# Reshaping a nanobody against an MmyB-like ligand binding domain

An aspartate at the very end of the chain is the lone acidic residue in a site rich in leucine and arginine. The site belongs to an MmyB-like transcription regulator ligand binding domain-containing protein from Bifidobacterium, and the sequence used may be just one domain of it.

Target sequence: MEFQPMIHPRIHRTHPDIDQQDILEVWRNALVSAPVINSQGSRKVWLTLGFDGQGRLMELASVNDDARLWMVFHAMTPPSRKTLREFLTRGRD

The binder was a 116-residue nanobody, numbered sequentially along its chain rather than by an antibody scheme.

Starting nanobody: QVQLQESGGGLVQPGGSLRLSCAASGDISSAVAMGWYRQSPGKQRELVATITRGGSTYHVYSVKGRFTISRENAKNAWYLQMNSLKPEDTGVYYCHAYLVTGEESWGQGTQVTVSS

Backbone model:
Amino acid sequence: MEFQPMIHPRIHRTHPDIDQQDILEVWRNALVSAPVINSQGSRKVWLTLGFDGQGRLMELASVNDDARLWMVFHAMTPPSRKTLREFLTRGRD
Amino acid sequence: QVQLQESGGGLVQPGGSLRLSCAASGDISSAVAMGWYRQSPGKQRELVATITRGGSTYHVYSVKGRFTISRENAKNAWYLQMNSLKPEDTGVYYCHAYLVTGEESWGQGTQVTVSS
């Protein structure tokens, strides 16, 4: 991705083993990103999978209110089974 | 249980090309991502390129435009086409699969040497 996202500071407080630099590595090395199908429809959320600099596969969740302003509000490693399954399903032939 | 086997490494002159192949055995249908890593002497193993089941690809900046990851739909195989090789590309190349279970599979590695 061309621009660095804003990273919500609560991520590190909630996940002390995930630093801002880890999230930026995932963002730069993103394998796949896709919008989440949301039945409530209040806000478009994007899920991202990628590897951080420690070799951990990580999921990110982000929003973009404008094409140039990204906010990462969730990060988790390893990714949840739900997220892994979501990208496996989307990758089906 | 997924097992991976690399092939195609070797010695090549700078500016040359090599094509690495990874053959998977077992049930690869649960792989979320397939890829290539490399380990240069004295360095940690690093990501080179990845491909998803849907065909989305990612290449690290140091190889972008020179290396291309691809996947063969009819076979449990993926490839790394390496063009315009440089001495800094020298290392052991490992194929890799990340499964939906969270498990990772690694090949044993194939040596690539780019020597002037």

Every structure here was computed, and every effect on binding was inferred from those models rather than measured. The starting nanobody had no reliably modelled position on the target.

## A33V, V100I and G102N

The first design combined A33V in CDR1 with V100I and G102N in CDR3, and was predicted to strengthen binding. A defined complex emerged. The binder's V33 rested on target L31, I100 lay against the helical target residues L84 and R85, and N102 met target P78 while hydrogen-bonding to the backbone of P79. Larger aliphatic groups suit leucine surfaces, and an amide can satisfy an exposed backbone, but no single swap could be credited. All three were carried forward.

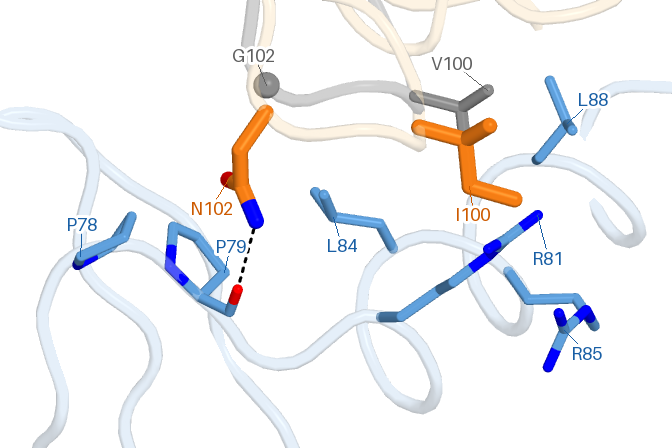
V100I and G102N near target P78, P79, L84 and R85, with old side chains gray, new ones orange and target residues blue. These views use one predicted model apiece and draw its polar contacts as dashes; only those that persist from model to model count as bonds in the text.

## G54D

With G54D in CDR2, the design scored above its predecessor. The glycine had grazed target G91, and the aspartate only brushed target V32, R90 and G91. The clearer gains came elsewhere: binder T52 and S56 settled against target V32, and the backbone of binder I100 hydrogen-bonded to target R81. Replacing a flexible glycine may have steadied the loop, with a negative charge suiting the nearby arginine. D54 was kept.

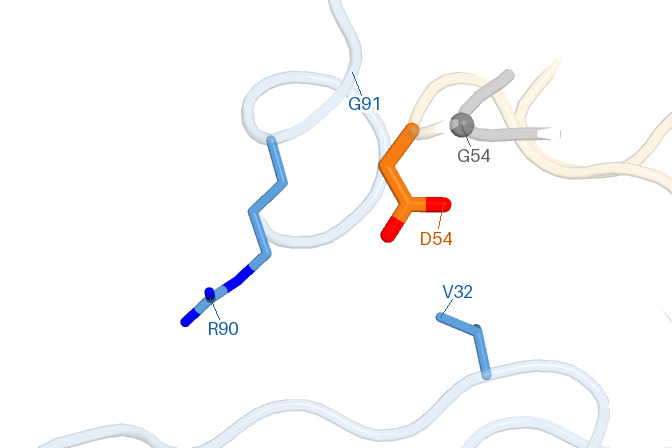
G54D beside target V32, R90 and G91.

## R53Y

The CDR2 swap R53Y was predicted to weaken binding. The arginine had leaned on target L88 and formed a salt bridge with the terminal aspartate, D93. Tyrosine lost that bridge and touched target F87, L88 and G91. Binder S29 gained a backbone hydrogen bond to target R92, but binder S56 left target V32 and binder I100 left target R81. The rigid ring may have shifted the nanobody's seating. R53 stayed.

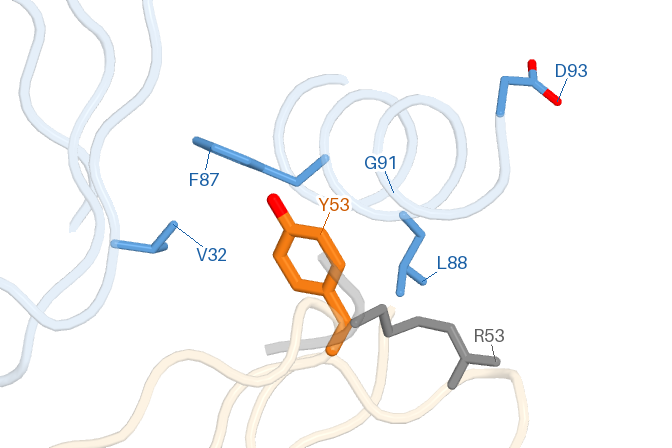
R53Y with target F87, L88, G91 and D93.

## V32N, T50S and Y58T

Combining V32N in CDR1 with T50S and Y58T in CDR2 scored far below the best design so far, and left no dependable model of the complex. The binder's V32 had covered target L84 and L88, T50 had touched target L31, and Y58 had lain across target N29 and L31, hydrogen-bonding to the former. Each swap removed nonpolar surface facing a leucine, a plausible cause, though their shares could not be separated. None was retained.

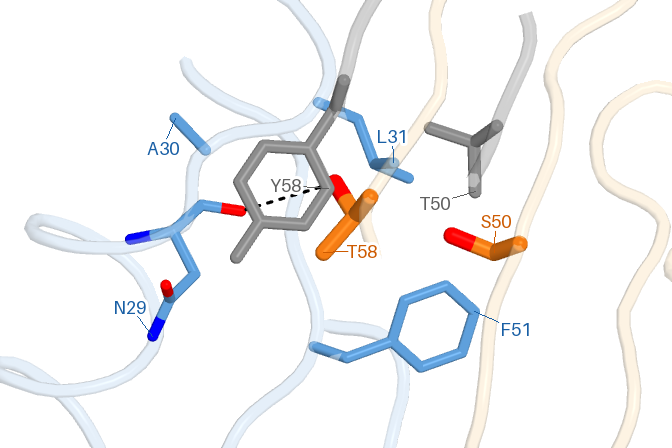
Y58T and T50S near target N29, A30, L31 and F51.

## D54E

Lengthening the acid in CDR2 with D54E was predicted to weaken binding sharply. Glutamate skimmed target V32, R90 and G91 just as aspartate had, while binder S56 lost its contact with target V32. Since the charge was unchanged, side-chain length or its effect on the loop seemed to matter, although the contacts hardly accounted for so large a drop. The aspartate remained.

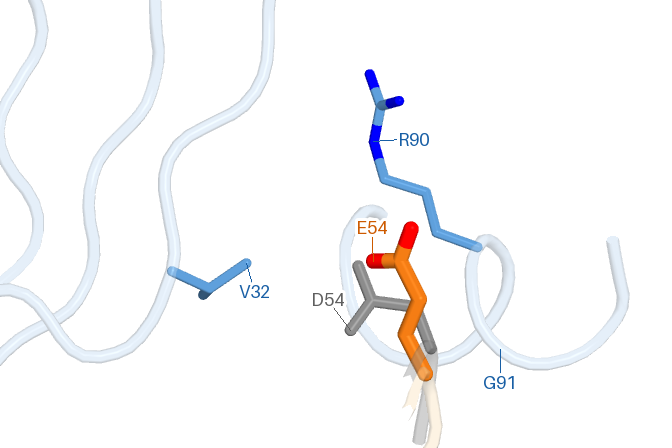
D54E next to target V32, R90 and G91.

## D54A, Y58N and L99D

A design carrying D54A and Y58N in CDR2 and L99D in CDR3 scored far below the best design so far. A54 touched target R90. N58 still reached target L31, but exchanged the tyrosine's hold on target N29 for a hydrogen bond to the backbone of target A30. D99, like the leucine, only grazed target L84.

Elsewhere, binder V32 parted from target L88, binder S56 from target V32, and binder I100 lost its hydrogen bond to target R81. The loosening spanned all three loops and could not be assigned to one swap. All were dropped.

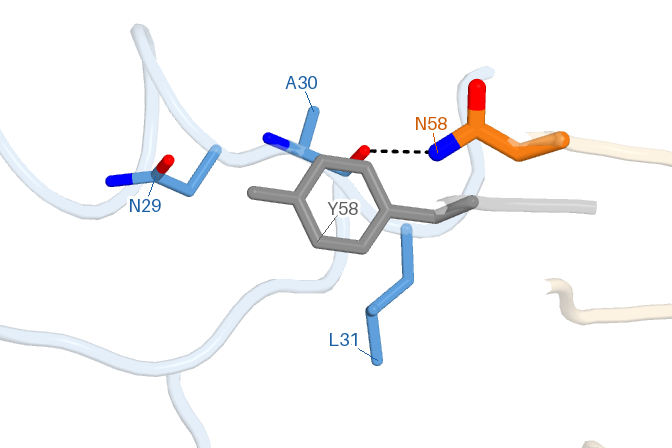
Y58N beside target N29, A30 and L31.

## S56A

Small as it was, S56A in CDR2 brought a large predicted weakening of binding. Serine had sat snugly against target V32, whereas alanine scarcely reached it, and the distant hydrogen bond between binder I100 and target R81 disappeared. The hydroxyl may have filled space or helped hold the loop's shape. Serine was retained.

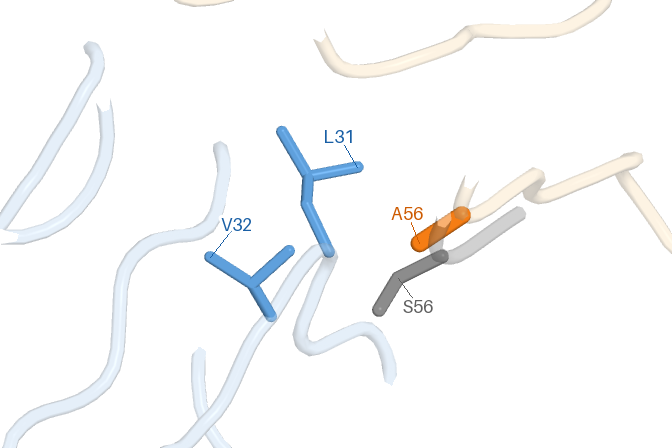
S56A near target L31 and V32.

## R53S, D54G and N102G

Pairing R53S with the reversions D54G and N102G scored far below the best design so far. S53 stayed against target L88 and hydrogen-bonded to the backbone of F87 and L88, but the bridge to D93 was gone. G54 made only glancing contacts, G102 gave up target P78 and P79, and binder I100 no longer nestled against target R81. Glycine at 54 had already compared poorly with aspartate, so it probably contributed, but the other swaps may have too. The set was discarded.

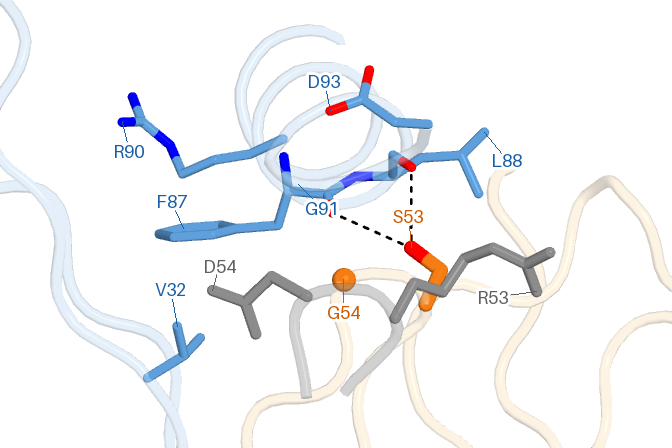
R53S and D54G with target F87, L88, R90, G91 and D93.

## L99F

In CDR3, L99F left predicted binding essentially unchanged. Both leucine and phenylalanine made only marginal contact with target L84, so the ring apparently had little new surface to cover. Leucine stayed.

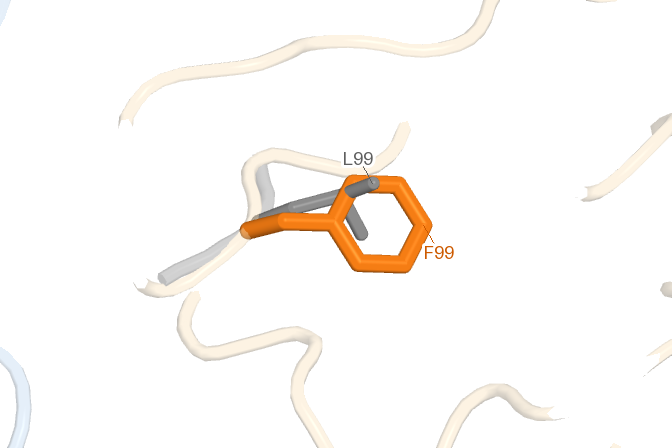
L99F, with no target residue close enough to be drawn.

## D54Y

Placing a ring in CDR2 with D54Y was predicted to weaken binding greatly. Tyrosine engaged the target more directly than aspartate had, lying against R90 and G91 and hydrogen-bonding to the backbone of L88. Its neighbors rearranged, however. Binder T52 and S56 left target V32, T52 moved onto target L31, T50 slid from there to target F51, and binder V33 also met F51. The bulky group seemed to win local contacts by displacing the rest of the loop, and it was not kept.

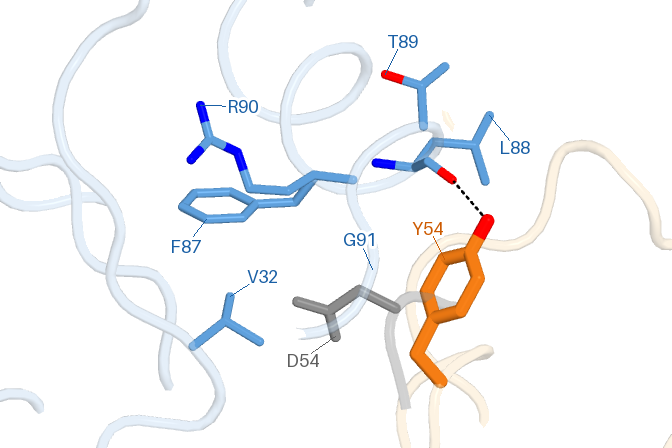
D54Y among target V32, L88, R90 and G91.

## Y98W

The CDR3 swap Y98W scored far above the best design so far. Tyrosine had contacted target L57, while tryptophan spanned both L57 and F51, and binder D54 now rested against target R90. The broader indole probably covered this hydrophobic strand surface more completely. W98 was carried into the designs that followed.

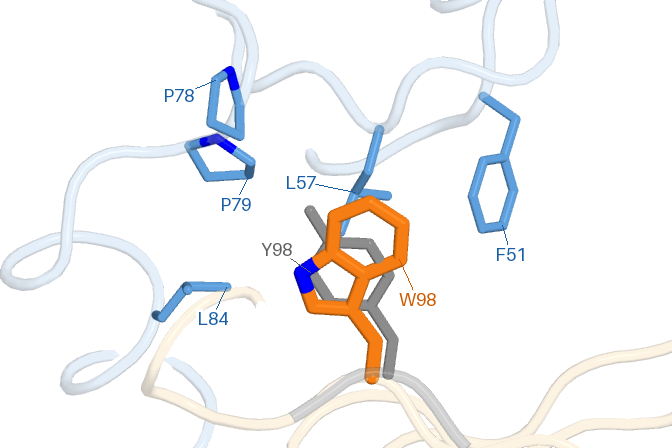
Y98W with target F51, L57, P78, P79 and L84.

## R53N, L99F and I100L

Together, R53N in CDR2 and L99F and I100L in CDR3 were predicted to weaken binding. N53 remained against target L88 and traded the D93 salt bridge for a hydrogen bond to the L88 backbone. F99 stayed at the margin of target L84, and L100 met target L84 and R85 as isoleucine had. L99F alone had been neutral before W98 arrived, which pointed tentatively to the lost bridge or the altered branching at 100. None of the swaps was adopted.

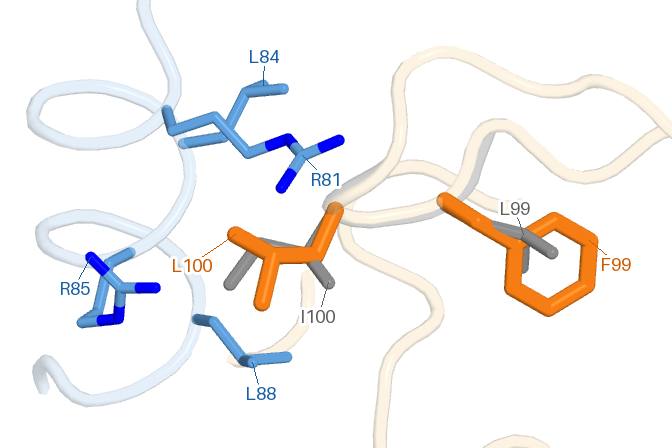
I100L and L99F near target R81, L84, R85 and L88.

## D54E alongside W98

Tried with the tryptophan in place, D54E again scored far below the best design so far. Aspartate's firm contact with target R90 gave way to light touches on target V32, R90 and G91. Binder V33 gained target L31 and binder R53 gained target G91, without making up the difference. Binder S56 held its contact this time, so its earlier loss could not be the whole explanation. A poor fit for the longer side chain remained the likelier reading, and D54 stayed.

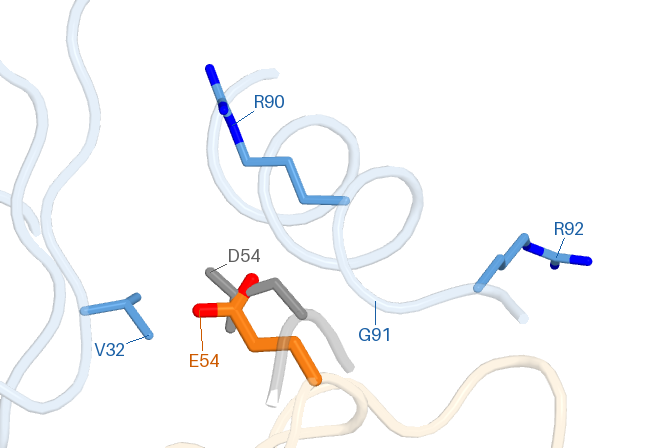
D54E with target V32, R90, G91 and R92.

## R53A

Trimming the CDR2 arginine with R53A made little difference to predicted binding. Alanine still touched target L88, and binder V33 gained contact with target L31, while the salt bridge to D93 vanished. That bridge was apparently dispensable in this background, which made ring bulk the more plausible problem with R53Y. With nothing gained, arginine was retained.

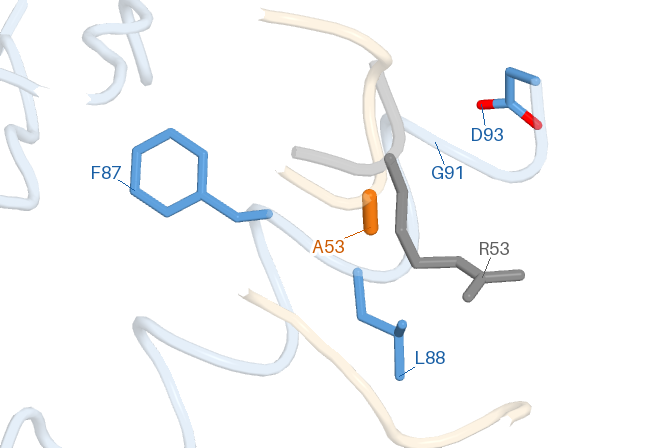
R53A beside target F87, L88, G91 and D93.

## R53N

On its own, R53N scored about level with the best design so far. Asparagine replaced the salt bridge and the nonpolar contact with a hydrogen bond to the backbone of target L88. Since R53N and L99F had each been tolerated singly, I100L became the main suspect in their combined design, although it was never isolated. R53 remained.

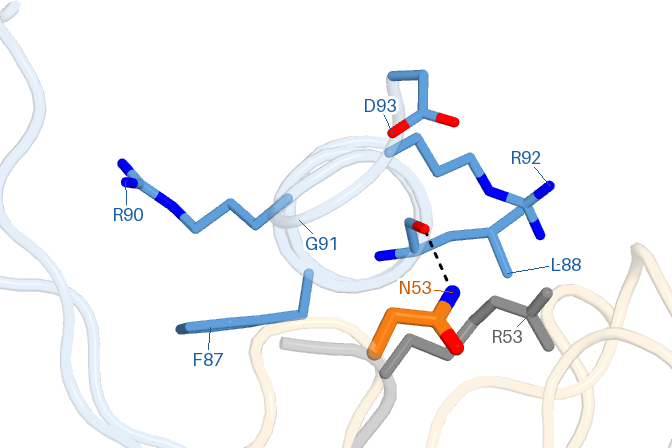
R53N near target F87, L88, R92 and D93.

## D54R

Reversing the charge in CDR2 with D54R was predicted to weaken binding severely. The new arginine met target G91 instead of R90. Binder T52 and S56 lost target V32, T50 moved from target L31 to F51, and binder V33 picked up L31. Repulsion from target R90 may have contributed, but the resemblance to D54Y and the poor showing of glutamate suggested size as the common problem. Aspartate was kept.

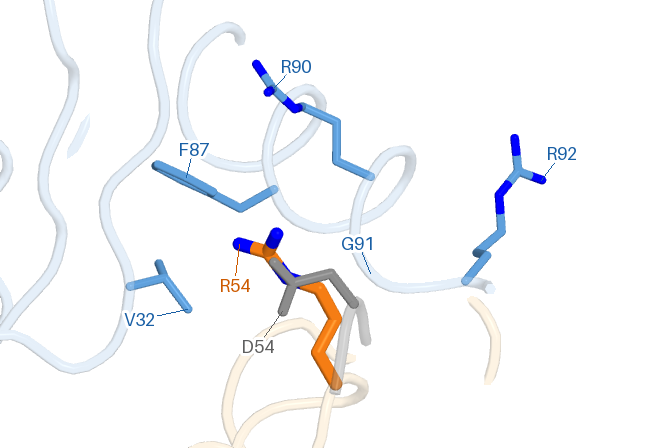
D54R among target V32, R90, G91 and R92.

## V33S

The CDR1 swap V33S scored far below the best design so far, and the nanobody no longer had a credible modelled placement. Valine had only lightly touched target L31 and L49, so direct contacts explained little. It may have supported the neighboring loops or kept this leucine-facing surface nonpolar. The swap was not retained.

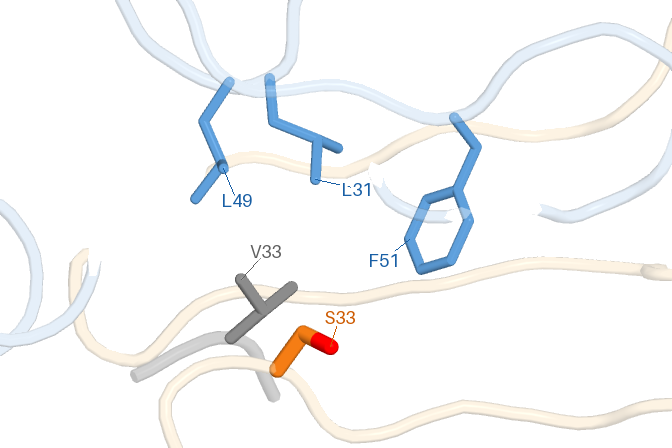
V33S near target L31, L49 and F51.

## The resulting nanobody and what the target wants

The best design overall was the one produced by Y98W, carrying A33V, G54D, Y98W, V100I and G102N. It scored far above the start and had a confidently modelled interface, which included framework L47 against target F51 and a salt bridge from framework R71 to target D93.

Final nanobody: QVQLQESGGGLVQPGGSLRLSCAASGDISSAVVMGWYRQSPGKQRELVATITRDGSTYHVYSVKGRFTISRENAKNAWYLQMNSLKPEDTGVYYCHAWLITNEESWGQGTQVTVSS

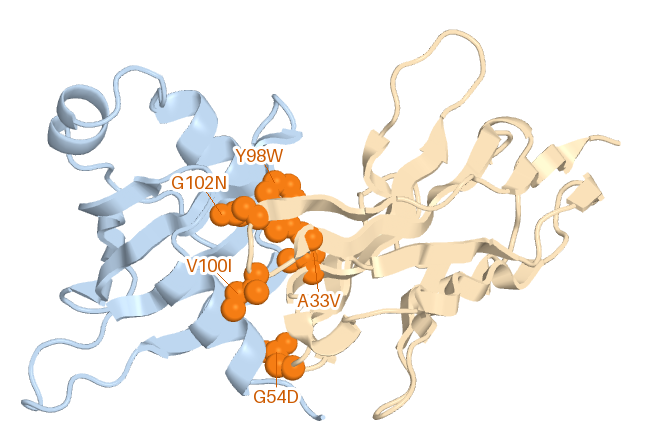
The whole final complex, with the target pale blue, the binder pale orange and side chains that differ from the start as orange spheres.

The predictions favor a binder that covers the target's hydrophobic strands and leucine-bearing helix. The clearest preferences were tryptophan at binder position 98 over target F51 and L57, valine at 33 near target L31, a short aspartate at 54 by target R90, and serine at 56 against target V32.

They also support keeping binder V32 and I100 on the helix, T50 and Y58 on target L31, and N102 by the target's prolines, although these were changed only in groups. Binder T52, never varied, also rested on target V32. There was more freedom at binder position 53, which accepted alanine or asparagine, and at 99, which accepted phenylalanine.

The models argue against long or bulky residues at 54, tyrosine at 53, alanine at 56, and small polar replacements on the binder's leucine-facing surface. Extra local contacts brought no predicted benefit when CDR2 lost its seat on target L31 and V32.